Student: The target is a bacterial flavin reductase, and the binder is an 89-residue minibinder.

Target sequence: MEDKPAHRRLLNGVYVIGAKHSGRVNAMTAAWVTRVAFEPPLIAVAIGPERYTHDMIAQSGYFTINILKKGQEKIGAHFGLQSGRDTDKMKGIKYREAKSGAPILEDAPAWIECKVIERVSAGDHTIFIGEVVNECVREDFEPLPYRSEDYYG

Starting design: MNVDLSNMDPETVREGLKAIKKAKYGKKSGEDPEEVARRFARAAAEKLGEEIPEDIDNMSLLDLLKLLYKIFKKHVGDVDEEFAQLMNF

Predicted starting complex, target first:
Amino acid sequence: MEDKPAHRRLLNGVYVIGAKHSGRVNAMTAAWVTRVAFEPPLIAVAIGPERYTHDMIAQSGYFTINILKKGQEKIGAHFGLQSGRDTDKMKGIKYREAKSGAPILEDAPAWIECKVIERVSAGDHTIFIGEVVNECVREDFEPLPYRSEDYYG
Amino acid sequence: MNVDLSNMDPETVREGLKAIKKAKYGKKSGEDPEEVARRFARAAAEKLGEEIPEDIDNMSLLDLLKLLYKIFKKHVGDVDEEFAQLMNF
């Protein structure tokens, strides 16, 4: 009964990627986030160009990564199933701005602020490569893995 | 919706979910994503022999996606990646 191809078996977490541009703050849920270099510390994030946050990152040159823990599926759904073009997803959300202005969620157990140093077209996504310029771990936590059943089941 | 719904194979599932994604997140979408999802859910239920819920006309986009996920998981198999695209992969 196993019909899942090998490339779909890579592990994915759940992250909230934030940005600020032209006075607007927004964030979106993403799963395709990984370290890609040790020195300097570089992180790649793949984001669809149709998403509002994509253009905000491209124009501001910065983004935050809010790392979600087990139990925060509702935060993942909030930022992942809505478009920032249609609604202010930050309304009612407790957050502060990083130095770049990108949002750091108060409820995130850990966060990273990145400065974009490169972007690469990768089929139907843009890979933003960001250098870690600030970060914090607030508590021990178990990372939230992505499972479609948590959102649609 | 530009998807041929005469066949509910995995490619049709992918194309239908892609159409919903385009309606929801596209920069120049003219279609209501709920209506795209509702039409796809009716077609999927009909073709795969599932009951169409009496309240389908009042279901939200998320309700329609949950209905589609239940139907496709039962009849098509592993559709997790296809649905992940709607979360923002």

How does the binder sit?

Tutor: All structures and binding effects here are computed, not measured. The binder's helix 1 and the following loop lie by the target's E50, R51, S83 and R85, while helix 3 rests against the target's Y152. Helix 4 runs past the target's S148 and Y146, placing M87 among L81, Y146, Y151 and Y152. The binder's terminal F89 reaches the target's A31 and W32. Each trial is compared with the parent, the best design so far.

Student: What does F83D, in helix 4, do?

Tutor: It is predicted to be strongly deleterious. F83 lies against the target's Y152 and hydrogen-bonds to it through the backbone. With aspartate, the complex has no reliable modelled arrangement. A small, charged group is probably a poor substitute for a ring beside that tyrosine.

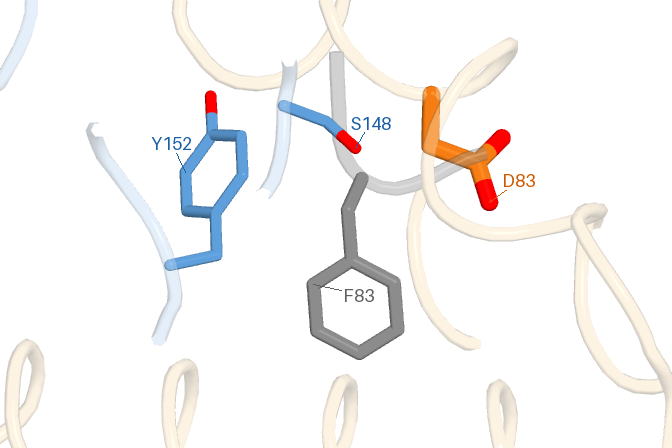
F83D is shown near the target's S148 and Y152, with the old side chain gray, the new one orange and target residues blue. Here and below, any dashes link polar atoms that lie close in one sampled model; some don't hold up in repeat predictions, and the text doesn't count them.

Student: And Y25W, in helix 1?

Tutor: The predicted effect is neutral, so the parent stays. Y25 touches the target's R51 and S83 and hydrogen-bonds to the backbone of G80. Tryptophan gives up that bond but spreads over G80, L81 and Q82 as well. The broader contact may offset the loss, or the bond may matter little.

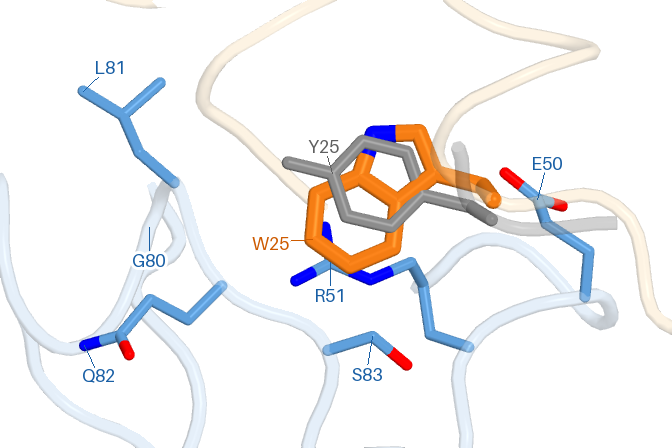
Y25W is shown with the target's R51, G80, L81, Q82 and S83.

Student: What about F83W/A84V, side by side in helix 4?

Tutor: The modelled interaction gets much weaker. W83 still meets the target's Y152, but the backbone hydrogen bond is gone. V84 keeps alanine's contact with the target's Y146 and adds W32, which the binder's N88 now touches too. The extra bulk may displace the helix, though either swap could be responsible.

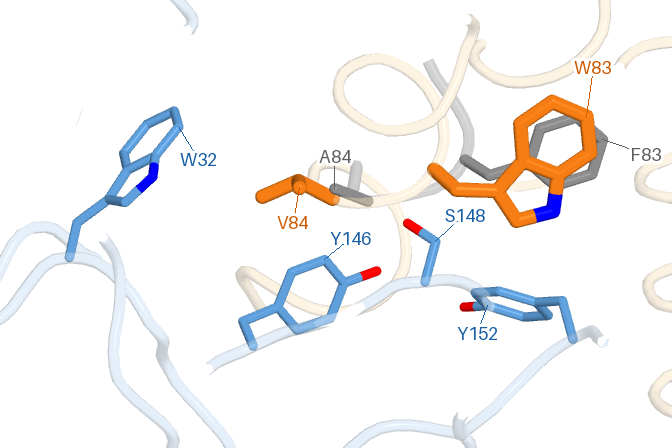
F83W/A84V is shown with the target's W32, Y146, S148 and Y152.

Student: How does K24L fare in helix 1?

Tutor: It is predicted to be beneficial, and this design becomes the parent. Lysine only grazes the target's L81, Q82, S83 and D86, and leucine is similarly distant, so the contacts don't explain the gain. Leucine may simply be a better neighbour for the target's nonpolar L81.

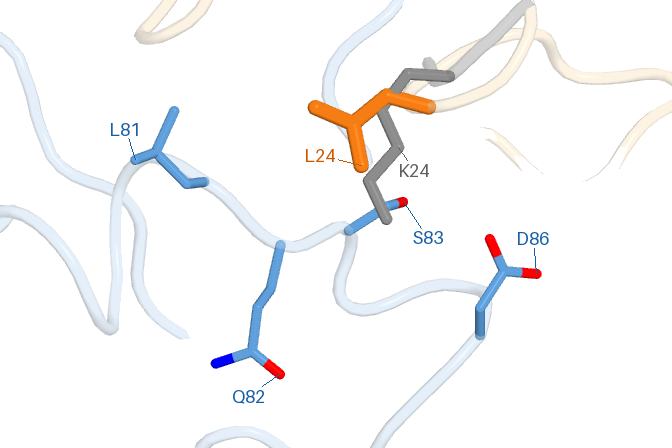
K24L is shown with the target's L81, Q82, S83 and D86.

Student: What happens with Y25F/V76F, in helices 1 and 3?

Tutor: The modelled interaction gets stronger, and both swaps are carried forward. F25 still touches the target's R51 and S83, without the hydroxyl that bonded to G80. V76 had no lasting contact, whereas F76 lies against the target's M1 and forms a backbone hydrogen bond with it. The binder's K73 gains a salt bridge to the target's E149 and its M87 reaches G76, while its D78 loses a bridge to R8. The credit belongs to the pair.

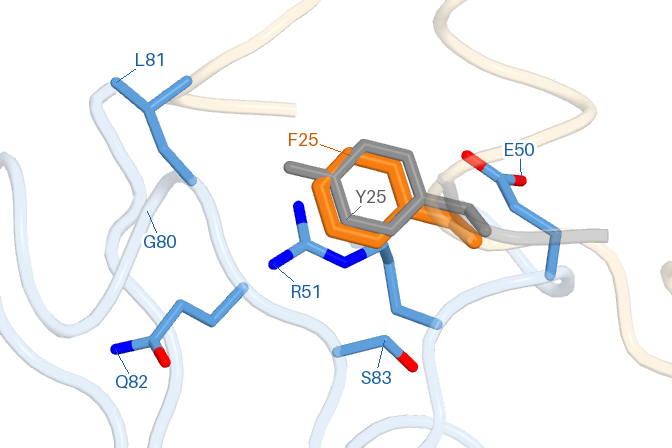
Y25F is shown with the target's R51, G80 and S83.

Student: And Y69S/M87H, in helices 3 and 4?

Tutor: That pair is predicted to be strongly deleterious. Y69 covers the target's S148, E149, Y152 and G153, but serine reaches only Y152, bonding to its backbone. H87 hydrogen-bonds to the target's Y146 and R51, yet gives up methionine's contacts with G76, G80, L81 and Y151. The binder's K27 also loses its salt bridge to the target's D55. The new polar bonds apparently cannot repay all this.

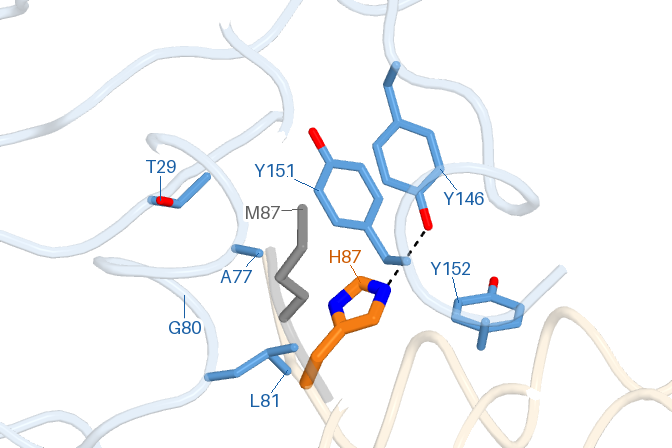
M87H is shown with the target's G80, L81, Y146, Y151 and Y152.

Student: What of V79F/F83L, in the loop before helix 4 and the helix itself?

Tutor: The modelled interaction weakens sharply. V79 touches the target's M1, while F79 finds no lasting partner. L83 keeps both the contact and the backbone bond with the target's Y152. In helix 3, however, Y69 leaves the target's S148 and K73 loses its bridge to E149. The pair may disturb how helices 3 and 4 sit together.

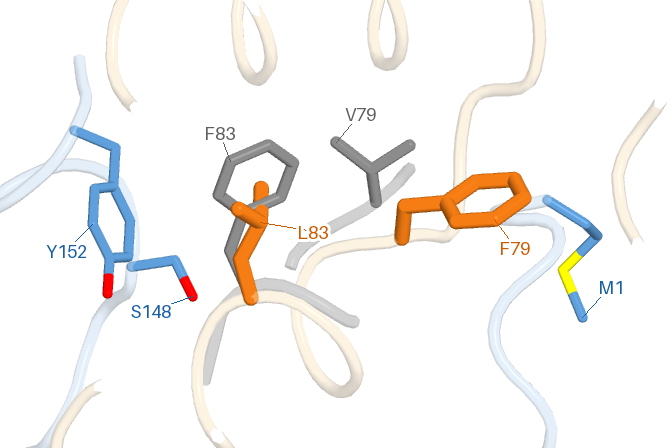
V79F/F83L is shown with the target's M1, S148 and Y152.

Student: What does M87K do by itself?

Tutor: It is predicted to be highly deleterious. Methionine sits in a largely nonpolar pocket formed by the target's G76, G80, L81, Y146 and Y151. With lysine, no trustworthy placement of the binder emerges. Both side chains are long and flexible, so the likely problem is burying a charge.

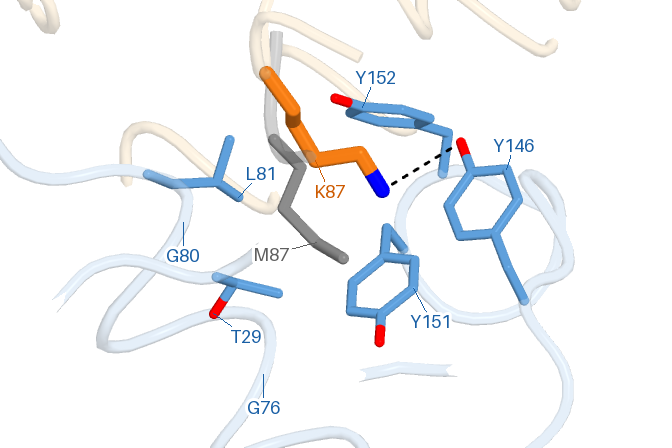
M87K is shown with the target's G76, G80, L81, Y146 and Y151.

Student: And K21R/A84K, in helices 1 and 4?

Tutor: The modelled interaction gets weaker. R21 preserves lysine's salt bridge to the target's E50. K84 still touches the target's Y146 and adds a hydrogen bond to N12, and the binder's D80 gains bonds to S148. But the binder's F83 loses its backbone bond to Y152. As with F83W/A84V, a larger residue at 84 accompanies that loss, which suggests crowding without proving it.

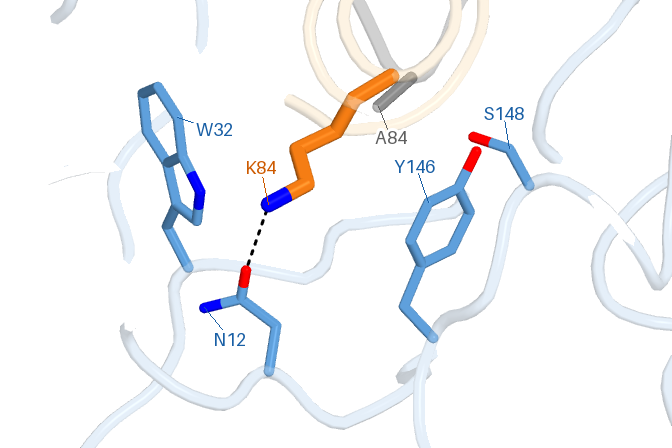
A84K is shown with the target's N12, W32, Y146 and S148.

Student: How about K27H/F89D, in the loop after helix 1 and at the binder's tip?

Tutor: Together they are predicted to be neutral, and neither is kept. H27 loses lysine's salt bridge to the target's D55 and its contacts with P49 and E50, but eases the charge repulsion with R85. D89 leaves the target's A31 and W32 for a salt bridge with R51, a bond to the G48 backbone and contact with H125, though it comes near the negative E50. Gains and losses may cancel.

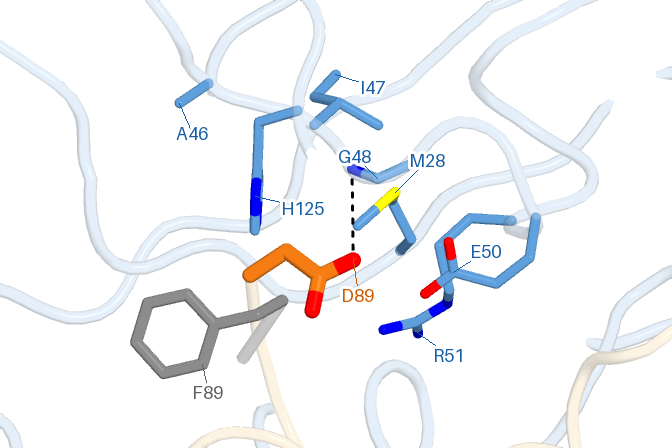
F89D is shown with the target's G48, E50, R51 and H125.

Student: What about D55N, in one of the binder's own loops?

Tutor: The modelled interaction is essentially unchanged, so the parent stands. Neither side chain has a lasting target contact, which fits a position away from the interface. The binder's D78 picks up a backbone bond with the target's M1, without evident benefit.

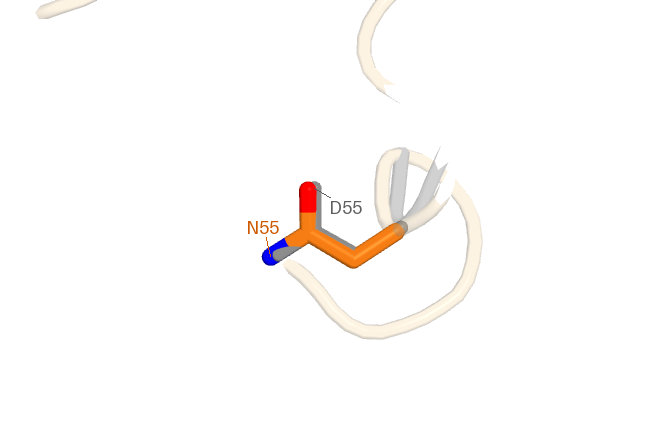
D55N is shown with no target residue close enough to be drawn.

Student: And R39E/N88G, in helix 2 and the tail?

Tutor: This pair is predicted to be beneficial and gives the new parent. Position 39 has no steady target contact before or after. N88 rests against the target's A31 and Y146, while glycine only brushes the stretch from M28 to A31, and R51. The binder's E81 gains a salt bridge to the target's R8, its D78 bonds to the M1 backbone, and its M87 trades G80 for A77. Glycine may let the tail settle more easily, but the charge reversal at 39 could also contribute.

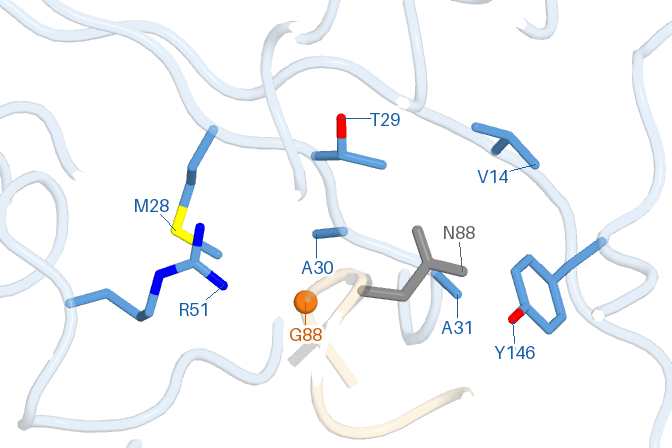
N88G is shown with the target's M28, T29, A30, A31, R51 and Y146.

Student: What does L86F/F89Q, in helix 4 and the tail, do?

Tutor: It weakens the modelled interaction. F86 reaches the target's L81, which leucine only skims. Q89 retains the target's A31, W32 and Y146 but loses F89's contact with N12 and its backbone bond to H125. The binder's M87 also leaves Y152. Those losses seem to outweigh the added contact.

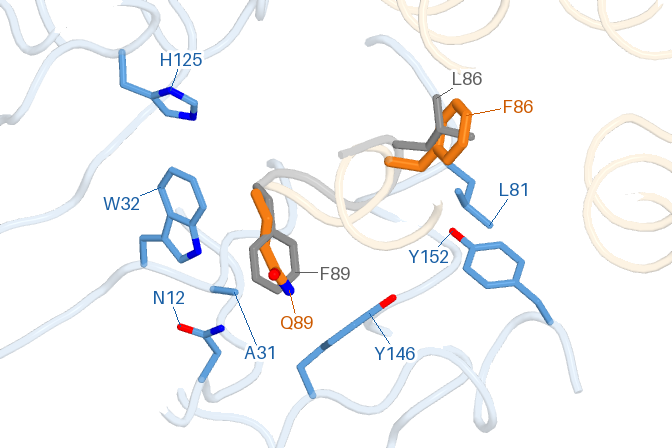
L86F/F89Q is shown with the target's N12, A31, W32, L81, H125 and Y146.

Student: And P10L/M87F, in helices 1 and 4?

Tutor: The prediction is deleterious. L10 loses proline's contact with the target's M1, as do the binder's V13, R14 and F76. F87 stays in the pocket, exchanging the target's A77 and Y152 for V14, T29 and G76. Since the grip on M1 loosens at the same time, the ring alone cannot be blamed.

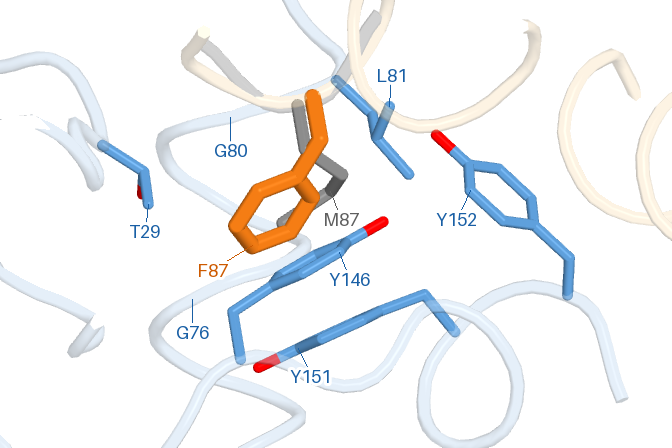
M87F is shown with the target's T29, G76, L81, Y146, Y151 and Y152.

Student: How does M87T compare?

Tutor: It is predicted to be neutral, and methionine stays. Threonine no longer reaches the target's A77 or L81, but it touches Y146 and Y151 and hydrogen-bonds to Y146 and Y152. The pocket evidently tolerates a small, uncharged polar group, perhaps because its tyrosines supply bonding partners.

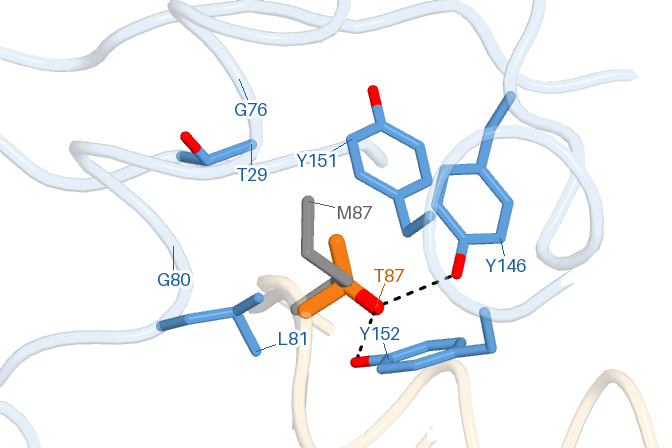
M87T is shown with the target's L81, Y146, Y151 and Y152.

Student: What about D80Y, at the start of helix 4?

Tutor: The modelled interaction becomes far weaker. D80 sits against the target's S148 and bonds to it through the backbone, whereas tyrosine touches Y146 instead. The binder's R14 and D78 also lose their links to the target's M1. Aspartate often stabilizes the start of a helix, so a bulky ring may upset both the local shape and the fit.

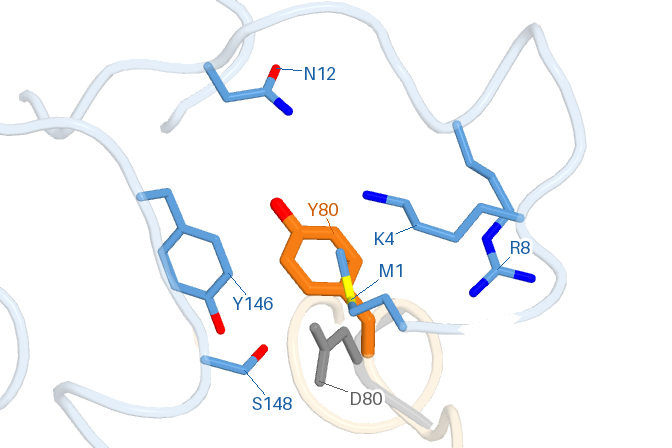
D80Y is shown with the target's M1, R8, Y146 and S148.

Student: And L24F/F89L, in helix 1 and the tail?

Tutor: A strongly deleterious effect is predicted. F24 keeps leucine's contact with the target's L81 and adds Q82, while the binder's K27 leaves R85. L89 shifts toward the target's T29 and A30, losing N12, W32 and the backbone bond to H125. The binder's M87 gains contacts, but these evidently don't compensate. Either swap could be the cause.

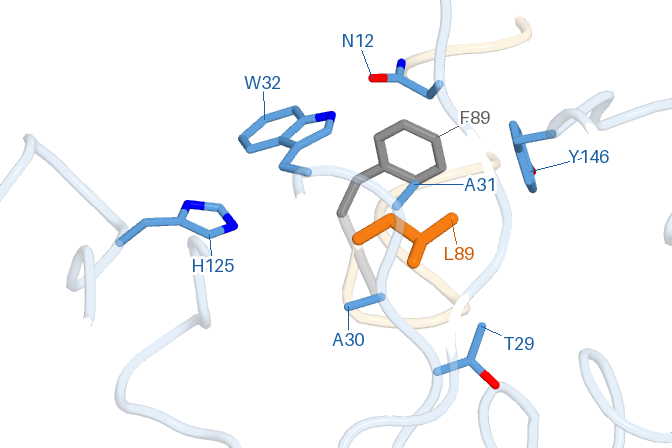
F89L is shown with the target's N12, T29, A30, A31, W32 and H125.

Student: What happens with F25M/E82P, in helices 1 and 4?

Tutor: The modelled interaction gets weaker. M25 keeps the target's R51 but trades S83 for E50, and P82 loses glutamate's contact with M1. The binder's M87 and G88 gain backbone bonds to the target's R51, yet its K27 loses the bridge to D55 and its M87 leaves Y152. Proline may distort helix 4, though the lost ring at 25 could matter too.

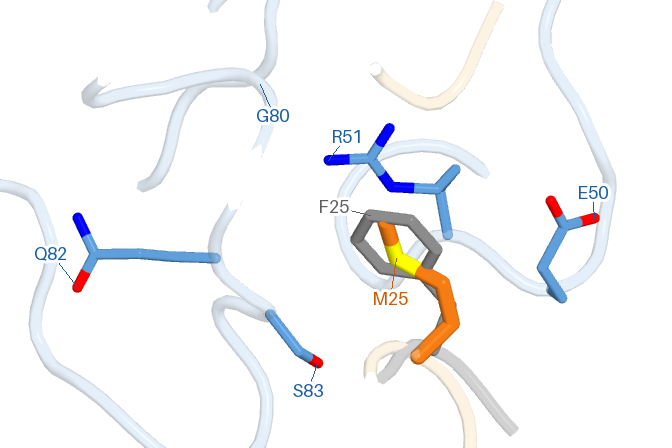
F25M is shown with the target's E50, R51, G80 and S83.

Student: Which design comes out best overall?

Tutor: The one carrying K24L/Y25F/R39E/V76F/N88G. Its predicted interaction is much stronger than the starting design's, and its interface is modelled with confidence.

Final design: MNVDLSNMDPETVREGLKAIKKALFGKKSGEDPEEVAREFARAAAEKLGEEIPEDIDNMSLLDLLKLLYKIFKKHFGDVDEEFAQLMGF

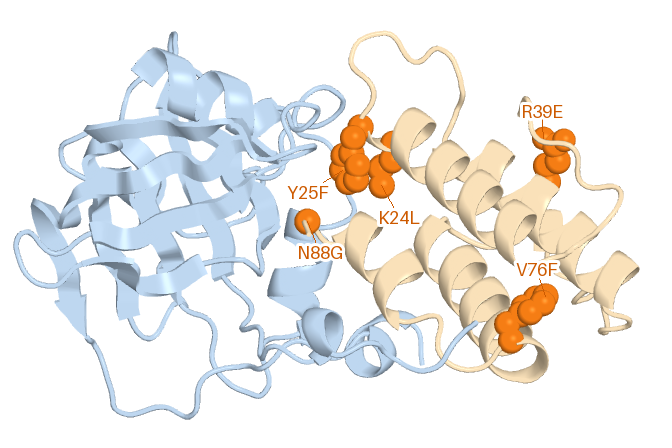
The whole final complex is shown with the target pale blue, the binder pale orange and the side chains that differ from the start as orange spheres.

Student: So what does this target want from a binder?

Tutor: The predictions favor a helix 4 fitted closely against the target's Y146, S148, Y151 and Y152. That means aspartate at binder position 80, phenylalanine at 83, probably a small residue at 84, and methionine or threonine at 87. In helix 3, Y69 covers the same region and K73 pairs with the target's E149.

Helix 1 does well with leucine at 24, by the target's L81, and an aromatic ring at 25, against R51 and S83. The best design also has F76 against the target's M1, glycine at 88 and glutamate at 39, although each arrived in a pair. Its F89 lies against the target's W32, with aspartate tolerated there alongside K27H.

The predictions argue most clearly against aspartate at 83, lysine at 87 and tyrosine at 80. They also give little reason to chase extra contacts, since several designs gain some and still weaken the modelled interaction.